Side-chain substitutions in a nanobody designed against a DUF5655 protein

The target was a DUF5655 domain-containing protein from Fulvivirgaceae.

Target sequence: MWECPTCGRSFRGTNQRHHCERTTAGAQLKNQPEVIIEIYDHLLHIVKKTGVFSVSPIKDYIMLKHKSTFLTIKPRKKYLDISFFLPEKTEEFPIFASRQQSKNRVLHAARFEKPEDITKPVIQWIKQSYDLTKQ

Starting nanobody, numbered sequentially rather than by an antibody scheme: EVQLLESGGGEVQPGGSLRLSCAASGFTISSYPTSWYRQAPGKQREWVSVISEGGSTNYAESVKGRFTISRDNAKNTLYLQMSSLRAEDTAVYYCAREEWKGGAIEPPSWGQGTLVTVKP

Folding the sequences together gives this model.
Amino acid sequence: MWECPTCGRSFRGTNQRHHCERTTAGAQLKNQPEVIIEIYDHLLHIVKKTGVFSVSPIKDYIMLKHKSTFLTIKPRKKYLDISFFLPEKTEEFPIFASRQQSKNRVLHAARFEKPEDITKPVIQWIKQSYDLTKQ
Amino acid sequence: EVQLLESGGGEVQPGGSLRLSCAASGFTISSYPTSWYRQAPGKQREWVSVISEGGSTNYAESVKGRFTISRDNAKNTLYLQMSSLRAEDTAVYYCAREEWKGGAIEPPSWGQGTLVTVKP
Repeated sequence: MWECPTCGRSFRGTNQRHHCERTTAGAQLKNQPEVIIEIYDHLLHIVKKTGVFSVSPIKDYIMLKHKSTFLTIKPRKKYLDISFFLPEKTEEFPIFASRQQSKNRVLHAARFEKPEDITKPVIQWIKQSYDLTKQ
Repeated sequence: EVQLLESGGGEVQPGGSLRLSCAASGFTISSYPTSWYRQAPGKQREWVSVISEGGSTNYAESVKGRFTISRDNAKNTLYLQMSSLRAEDTAVYYCAREEWKGGAIEPPSWGQGTLVTVKP
């Protein structure tokens, strides 16, 4: 029994060929400080409790989708930004920017420097975005 | 070229007031969300306040009710009126231009900063 040191899967043969490391966001998180990875992991843990979704990484950011994108994640060296949709403009901390997307969808941004910055209001906004965009 | 020049910092007693200014050049200040950030010695830079393109404002909880962001579009200048200052408000204050790219915010364009010191 051999356990792959990269993905943790067990196989009968030592160094058995397989599709190892299928994390869809691994490239965007590579070379980021540990605290940024911790924020991302905390976010994913929270969102997994909200419902079914897929992770769609692109060159500049990571999209979480159900029917459409409900959360965009942008890791940086010193912070991690998210953006999400609400039906109306919300000016409550830690939101720091917004942009009207359509009549009933306003894109909002929040910035986190540590996992504890993801507060209960933020969790509620992510859930609202998920519910808004599944229609 | 985008330039942001902060001014108006200084030393003040607890409970005092200061008004910070940020003169912008190379862009129209009302065309972007613009923000104030601050960085205390040995700490990470933190967001303080934002004014949107349309003039809507928001504040970090720690400064809400004490600080007021505003702008003068004719002078292309952003302001932060600070009152009821506390020792924990001691920091270098930066203005910043926020910019959307796709569905994400780019890192802001930063000014040089202006030091605010609240003496004990």

All structures and changes in binding described here were computed, not measured.

The first mutant carried N58K in the binder's CDR2 loop, where Asn58 only grazed the target's Phe93. The substitution was predicted to be roughly neutral for affinity. The longer lysine lay against the target's Phe93 and Arg111, but the added contact may have been offset by bringing two positive charges together. The starting design remained the baseline, the best design so far and the parent of the next mutant.

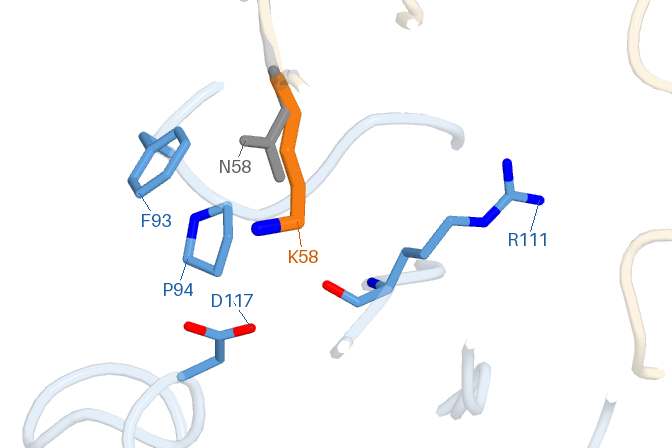
N58K near target Phe93 and Arg111, with the old side chain in gray, the new one in orange and target residues in blue. These views use one predicted model apiece and draw its polar contacts as dashes; the description keeps to bonds found in a majority of the models.

E98D shortened Glu98, a residue in the binder's CDR3 loop that lightly touched the target's Arg111. With E98D, the binder was predicted to hold the target far less tightly. No reliable bound structure emerged. Aspartate keeps the charge and loses one methylene group, so reach may have mattered, though such a faint contact did not explain so large a loss.

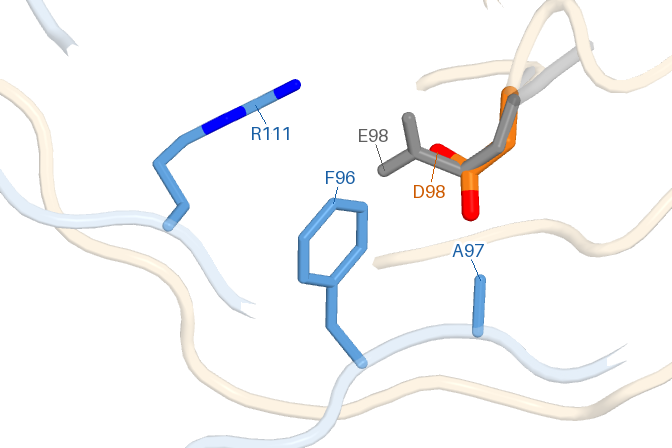
E98D overlaid on the baseline pose, with target Phe96, Ala97 and Arg111.

K101V replaced Lys101 of CDR3, which brushed the target's Tyr61. The computed effect on binding, judged against the baseline, was a large reduction, and the mutant could not be placed on the target with confidence. Little direct contact was at stake. Valine branches at its beta carbon, right beside the backbone, and may have disfavored the shape the loop needed.

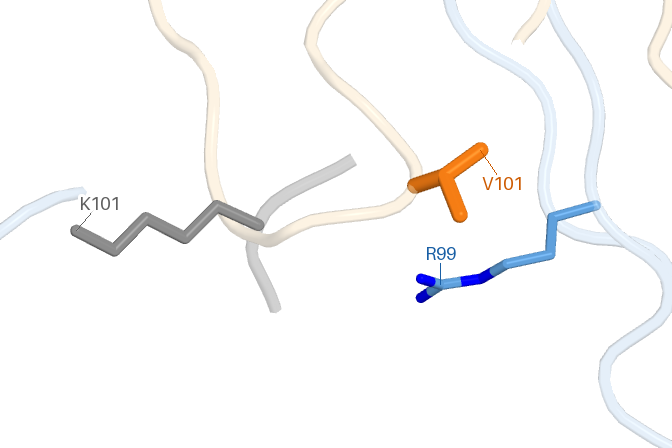
K101V overlaid on the baseline pose, with target Arg99.

A104D put a negative charge at the binder's Ala104, a CDR3 residue in slight contact with the target's Tyr61 and Lys74. Swapping it in gave a much weaker predicted binder, with no dependable pose. A nearby lysine might seem a natural partner for aspartate, but stripping water from a carboxylate is costly, and this site probably could not repay that cost.

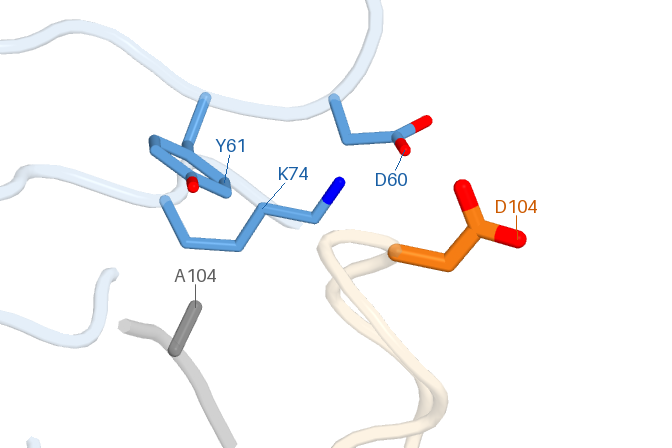
A104D overlaid on the baseline pose, with target Asp60, Tyr61 and Lys74.

I105F changed Ile105 of CDR3, whose side chain rested on the target's Phe96 and Ala97 while its backbone hydrogen-bonded to the target's Arg76. For a binder carrying I105F, affinity was expected to fall sharply. The bound arrangement became uncertain. Both residues are hydrophobic, so the likely problem was shape, with a broad, flat ring fitting poorly where a compact, branched side chain had sat.

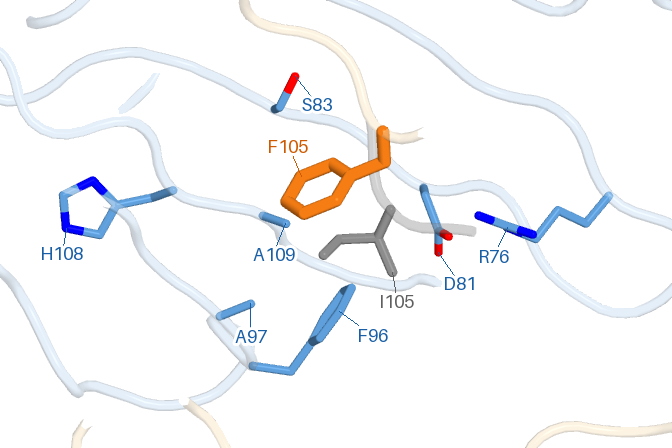
I105F with target Arg76, Phe96, Ala97 and Ala109.

A104S added a hydroxyl to the binder's Ala104, at the edge of the target's Tyr61 and Lys74. After this substitution, the binder showed a large loss in predicted affinity and had no well-defined placement. Serine is small and uncharged, so its result, taken with that of aspartate, suggested that polarity itself was unwelcome here.

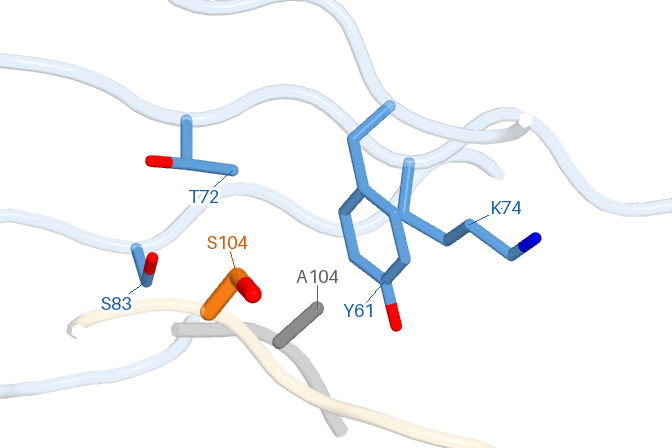
A104S with target Tyr61, Thr72, Lys74 and Ser83.

G102E gave a side chain to Gly102 of CDR3, whose backbone formed a hydrogen bond with the target's Arg99. The substitution reduced predicted affinity. Glu102 lost that bond and only skimmed the target's Tyr61 and Met63. The binder's Lys101 backbone and Glu106 gained hydrogen bonds to target Tyr61, while its framework residue Tyr37 lost one to target Arg111. Glutamate seemed to have shifted how the loop sat, and the new bonds apparently did not compensate.

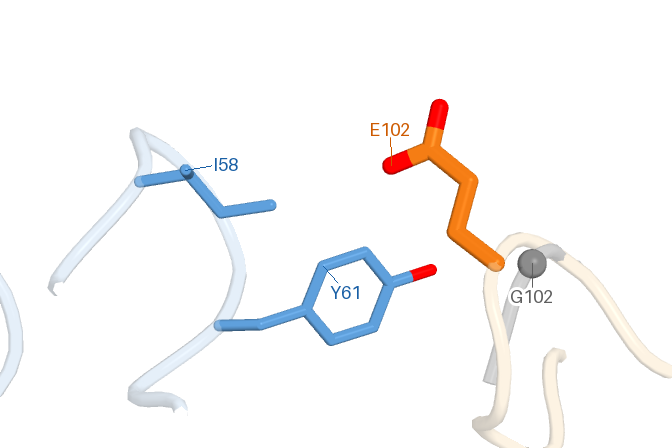
G102E with target Ile58 and Tyr61.

W100M replaced Trp100 of CDR3, which spread across the target's strands, touching Ser83, Ala97, Ser98, Arg99, Leu107, His108 and Ala109. With W100M, the modelled binder appeared to bind far less tightly. There was no trustworthy pose to inspect, but a thin, flexible methionine probably could not cover this patch as a rigid aromatic ring did.

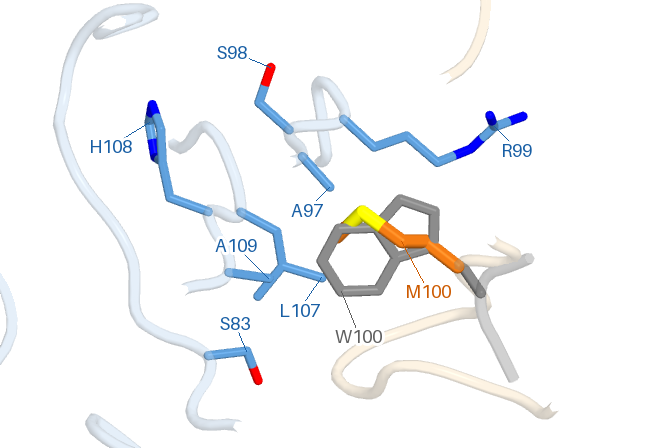
W100M with target Ser83, Ala97 to Arg99 and Leu107 to Ala109.

G102T placed threonine at the binder's Gly102, the residue whose backbone bonded to the target's Arg99. Relative to the baseline, the predicted effect was a steep reduction in binding, and the complex was left unresolved. Glycine can adopt backbone angles that are especially difficult for beta-branched residues, so threonine may have strained the loop.

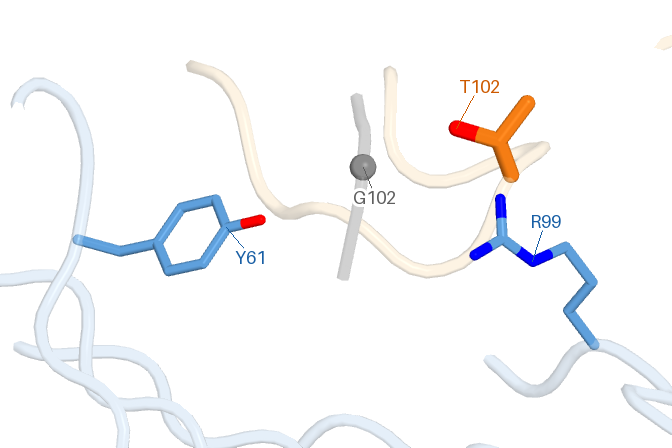
G102T overlaid on the baseline pose, with target Tyr61 and Arg99.

W100F put a smaller aromatic ring in place of the binder's Trp100, which covered the target's Ser83, Ala97 to Arg99 and Leu107 to Ala109. The swap produced a stronger predicted binder and became the new baseline. Phe100 kept all of that packing except the contact with Ser83, and its backbone hydrogen-bonded to target Arg99. The binder's Gly102 switched its backbone bond from target Arg99 to Tyr61, and its Ile105 gained contact with target Ala109. Phenylalanine probably preserved the flat face that methionine lacked while letting the loop settle more comfortably.

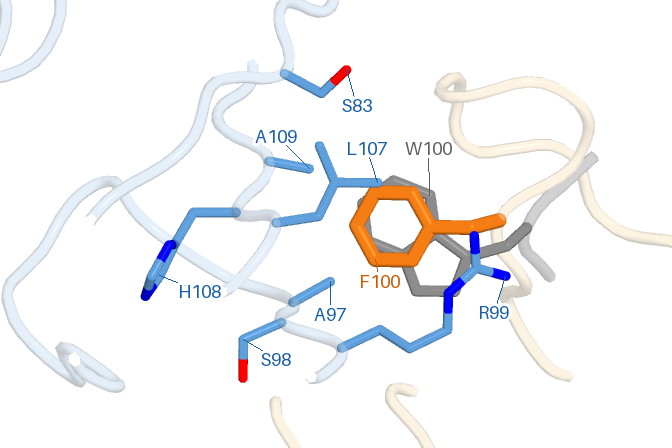
W100F with target Ser83, Ala97 to Arg99 and Leu107 to Ala109.

On the W100F baseline, E106D shortened Glu106 of CDR3, which in that model made only glancing contact with the target's Lys74 and Arg76. With the binder carrying E106D, affinity was expected to hold about steady. Asp106 formed a salt bridge with target Arg76, the binder's Ser52 gained a hydrogen bond to target Glu91, and its Gly102 backbone returned from target Tyr61 to Arg99. Polar contacts compete with water, which may be why these brought no clear benefit. The substitution was not kept.

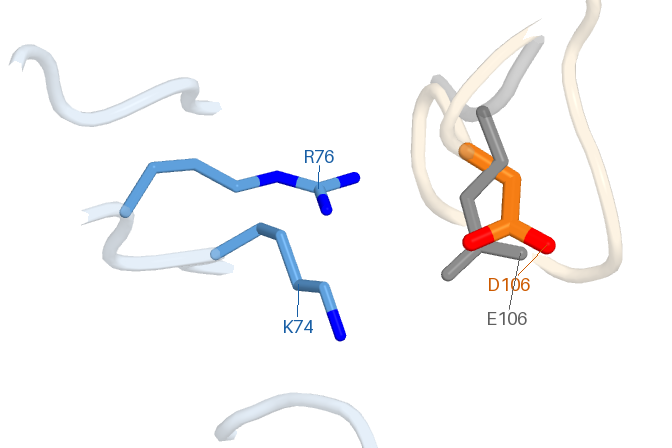
E106D with target Lys74 and Arg76.

G102I introduced isoleucine at the binder's Gly102, whose backbone bonded to the target's Tyr61 in the baseline. After G102I, the binder showed a heavy loss in computed affinity and lacked a convincing bound structure. Isoleucine is hydrophobic and threonine polar, so their shared beta branch was the more plausible cause.

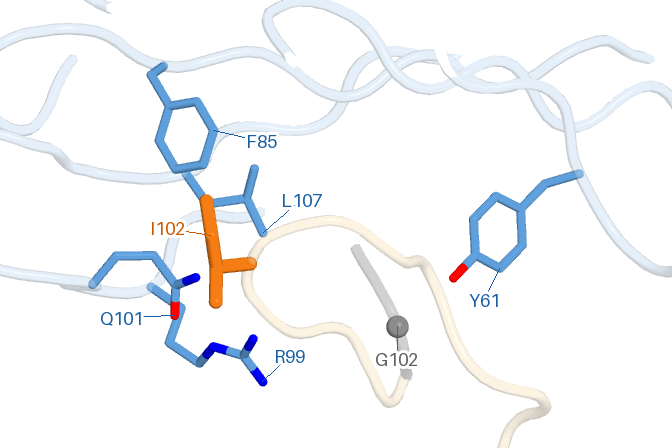
G102I overlaid on the baseline pose, with target Tyr61, Phe85, Arg99 and Leu107.

G102N put asparagine at the same glycine, with its backbone bond to the target's Tyr61. The substitution was essentially neutral for predicted affinity and was not carried forward. Asn102 leaned against target Tyr61, the binder's Glu53 gained a hydrogen bond to the backbone of target Ser98, and its Glu106 formed a salt bridge with target Lys74. Asparagine adopts glycine-like backbone angles more readily than glutamate, and much more readily than threonine or isoleucine. That could explain the whole series, although glutamate and threonine were tested before W100F.

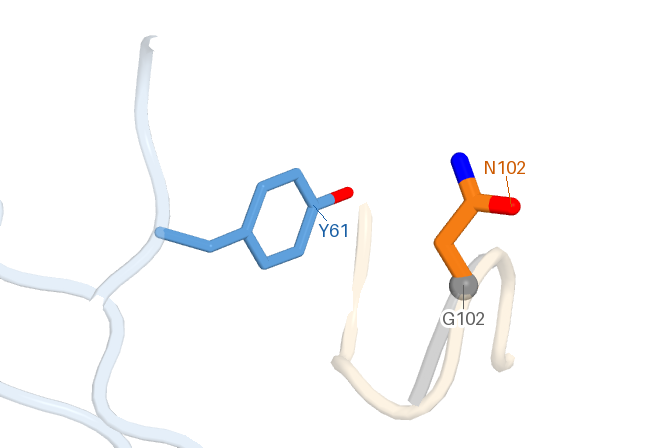
G102N with target Tyr61.

I105L exchanged the binder's Ile105 for its isomer. The isoleucine sat against the target's Phe96, Ala97 and Ala109, with a backbone bond to Arg76. With I105L, the binder appeared in the prediction to bind much less tightly, and its position on the target was uncertain. Leucine has the same size but branches one carbon farther out, suggesting that the packing or the local backbone depended on isoleucine's exact shape.

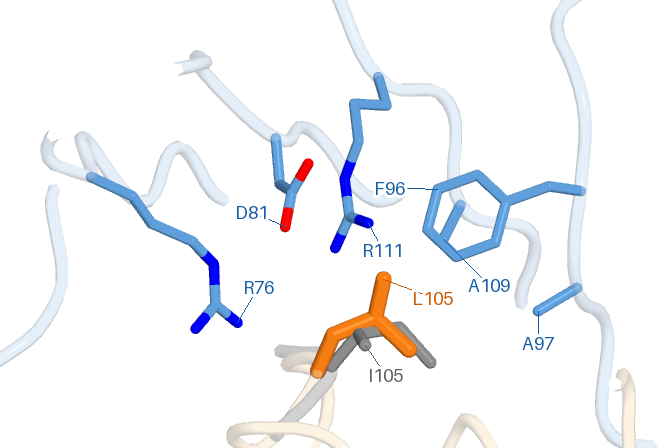
I105L with target Arg76, Asp81, Phe96, Ala97 and Ala109.

A104V enlarged the binder's Ala104, which in this baseline rested on the target's Tyr61. The predicted effect on binding was a large improvement, and A104V joined W100F in the baseline. Val104 contacted both Tyr61 and Lys74 of the target, while the binder's Gly102 lost its backbone bond to Tyr61. The added methyl groups probably filled space between the tyrosine ring and the hydrocarbon stem of the lysine. A nonpolar niche would also account for the earlier results with aspartate and serine.

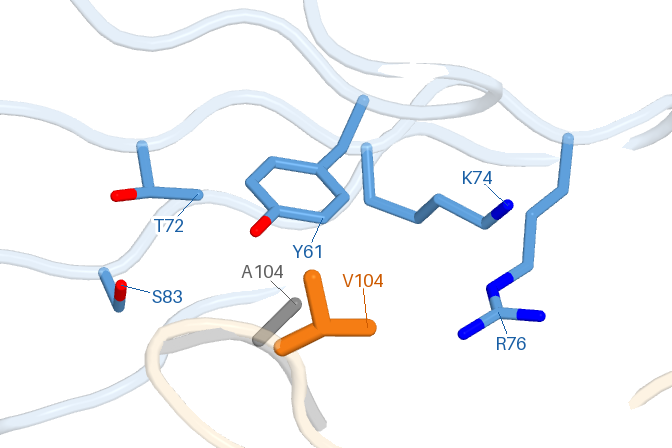
A104V with target Tyr61, Thr72, Lys74, Arg76 and Ser83.

G103R placed a long, charged side chain at Gly103 of CDR3, whose backbone hydrogen-bonded to the target's Ser83. Swapping in arginine left a far weaker predicted binder with no credible pose. The loop likely ran too close to the target here to accommodate such bulk.

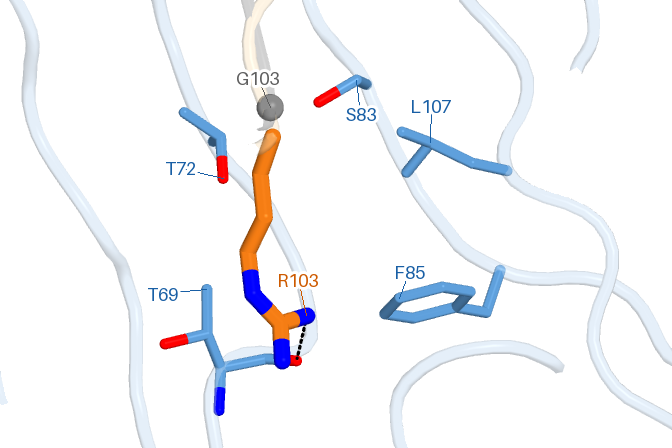
G103R with target Thr72, Ser83, Phe85 and Leu107.

I105M put an unbranched chain at the binder's Ile105, which now touched the target's Asp81 as well as Phe96, Ala97 and Ala109, and kept its backbone bond to Arg76. For this mutant, affinity was expected to drop steeply, and no reliable complex was obtained. Like phenylalanine and leucine, methionine is hydrophobic but has no beta branch, strengthening the inference that shape mattered here.

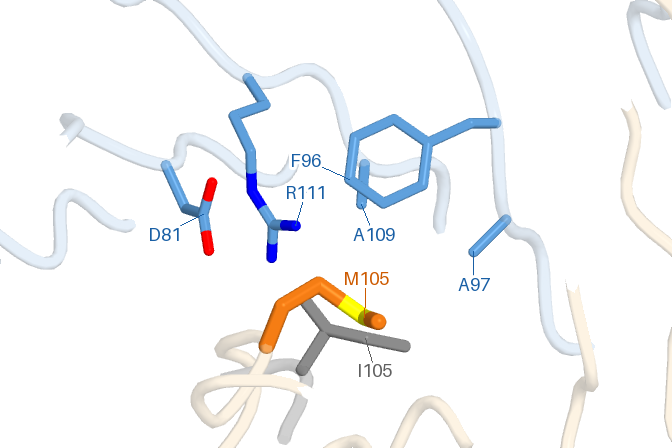
I105M with target Asp81, Phe96, Ala97 and Ala109.

G103V replaced the binder's Gly103, the backbone partner of the target's Ser83, with valine. After G103V, the binder showed a large predicted loss in affinity relative to the baseline. Val103 kept the hydrogen bond and added packing against the target's Tyr61 and Thr72, so the contacts did not explain the result. As with arginine, crowding or backbone strain may have been responsible.

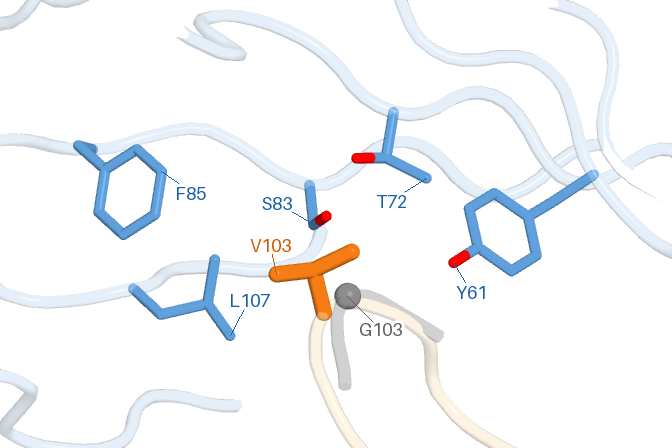
G103V with target Tyr61, Thr72 and Ser83.

The best design overall carried W100F and A104V, and was predicted to bind far better than the starting nanobody, with a confidently modelled interface.

Final sequence: EVQLLESGGGEVQPGGSLRLSCAASGFTISSYPTSWYRQAPGKQREWVSVISEGGSTNYAESVKGRFTISRDNAKNTLYLQMSSLRAEDTAVYYCAREEFKGGVIEPPSWGQGTLVTVKP

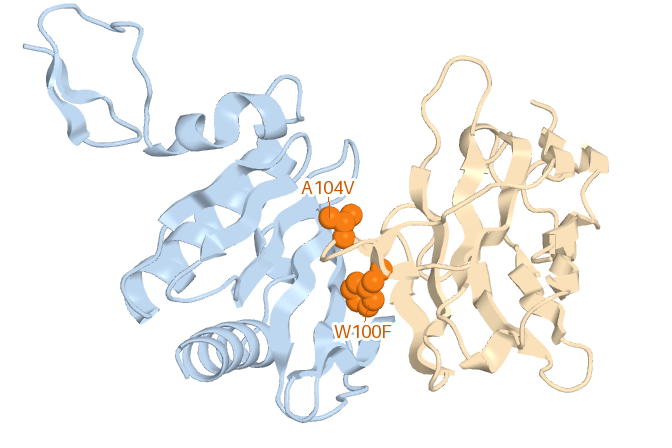
The whole final complex, with the target in pale blue, the binder in pale orange and the side chains changed by W100F and A104V as orange spheres.

Against this target, the predictions favored a closely fitted CDR3 with hydrophobic side chains at binder positions 100, 104 and 105. Position 100 called for an aromatic ring over the target's Ala97 to Arg99 and Leu107 to Ala109, with phenylalanine ahead of tryptophan. Position 104 did best with a compact, nonpolar valine against target Tyr61 and Lys74. Position 105 favored isoleucine over every alternative tried, with its side chain on target Asp81, Phe96, Ala97 and Ala109 and its backbone bonded to Arg76. Between them, the loop preferred glycine or asparagine at 102 and glycine at 103, beside target Ser83. Either acidic residue served at 106, near target Arg76.

Other contacts surrounded this core in the final model. The binder's Pro33 met target Ala97, its Val50 and Ser52 met Phe96, its Asn58 met Phe93, and its Trp47 met Tyr79 and Arg111. Binder Glu46, Glu53 and Glu61 formed salt bridges with target Lys78, Lys89 and Lys114, respectively, although Glu61 also lay near the like-charged target Glu113. Of these binder positions only 58 was varied, so the importance of the rest remained untested.

The predictions argued against losing the ring at binder position 100, polar residues at 104, glutamate or beta-branched residues at 102, and replacing Gly103 or Ile105. They also disfavored shortening Glu98 or putting valine at 101, even though the original residues hardly touched the target.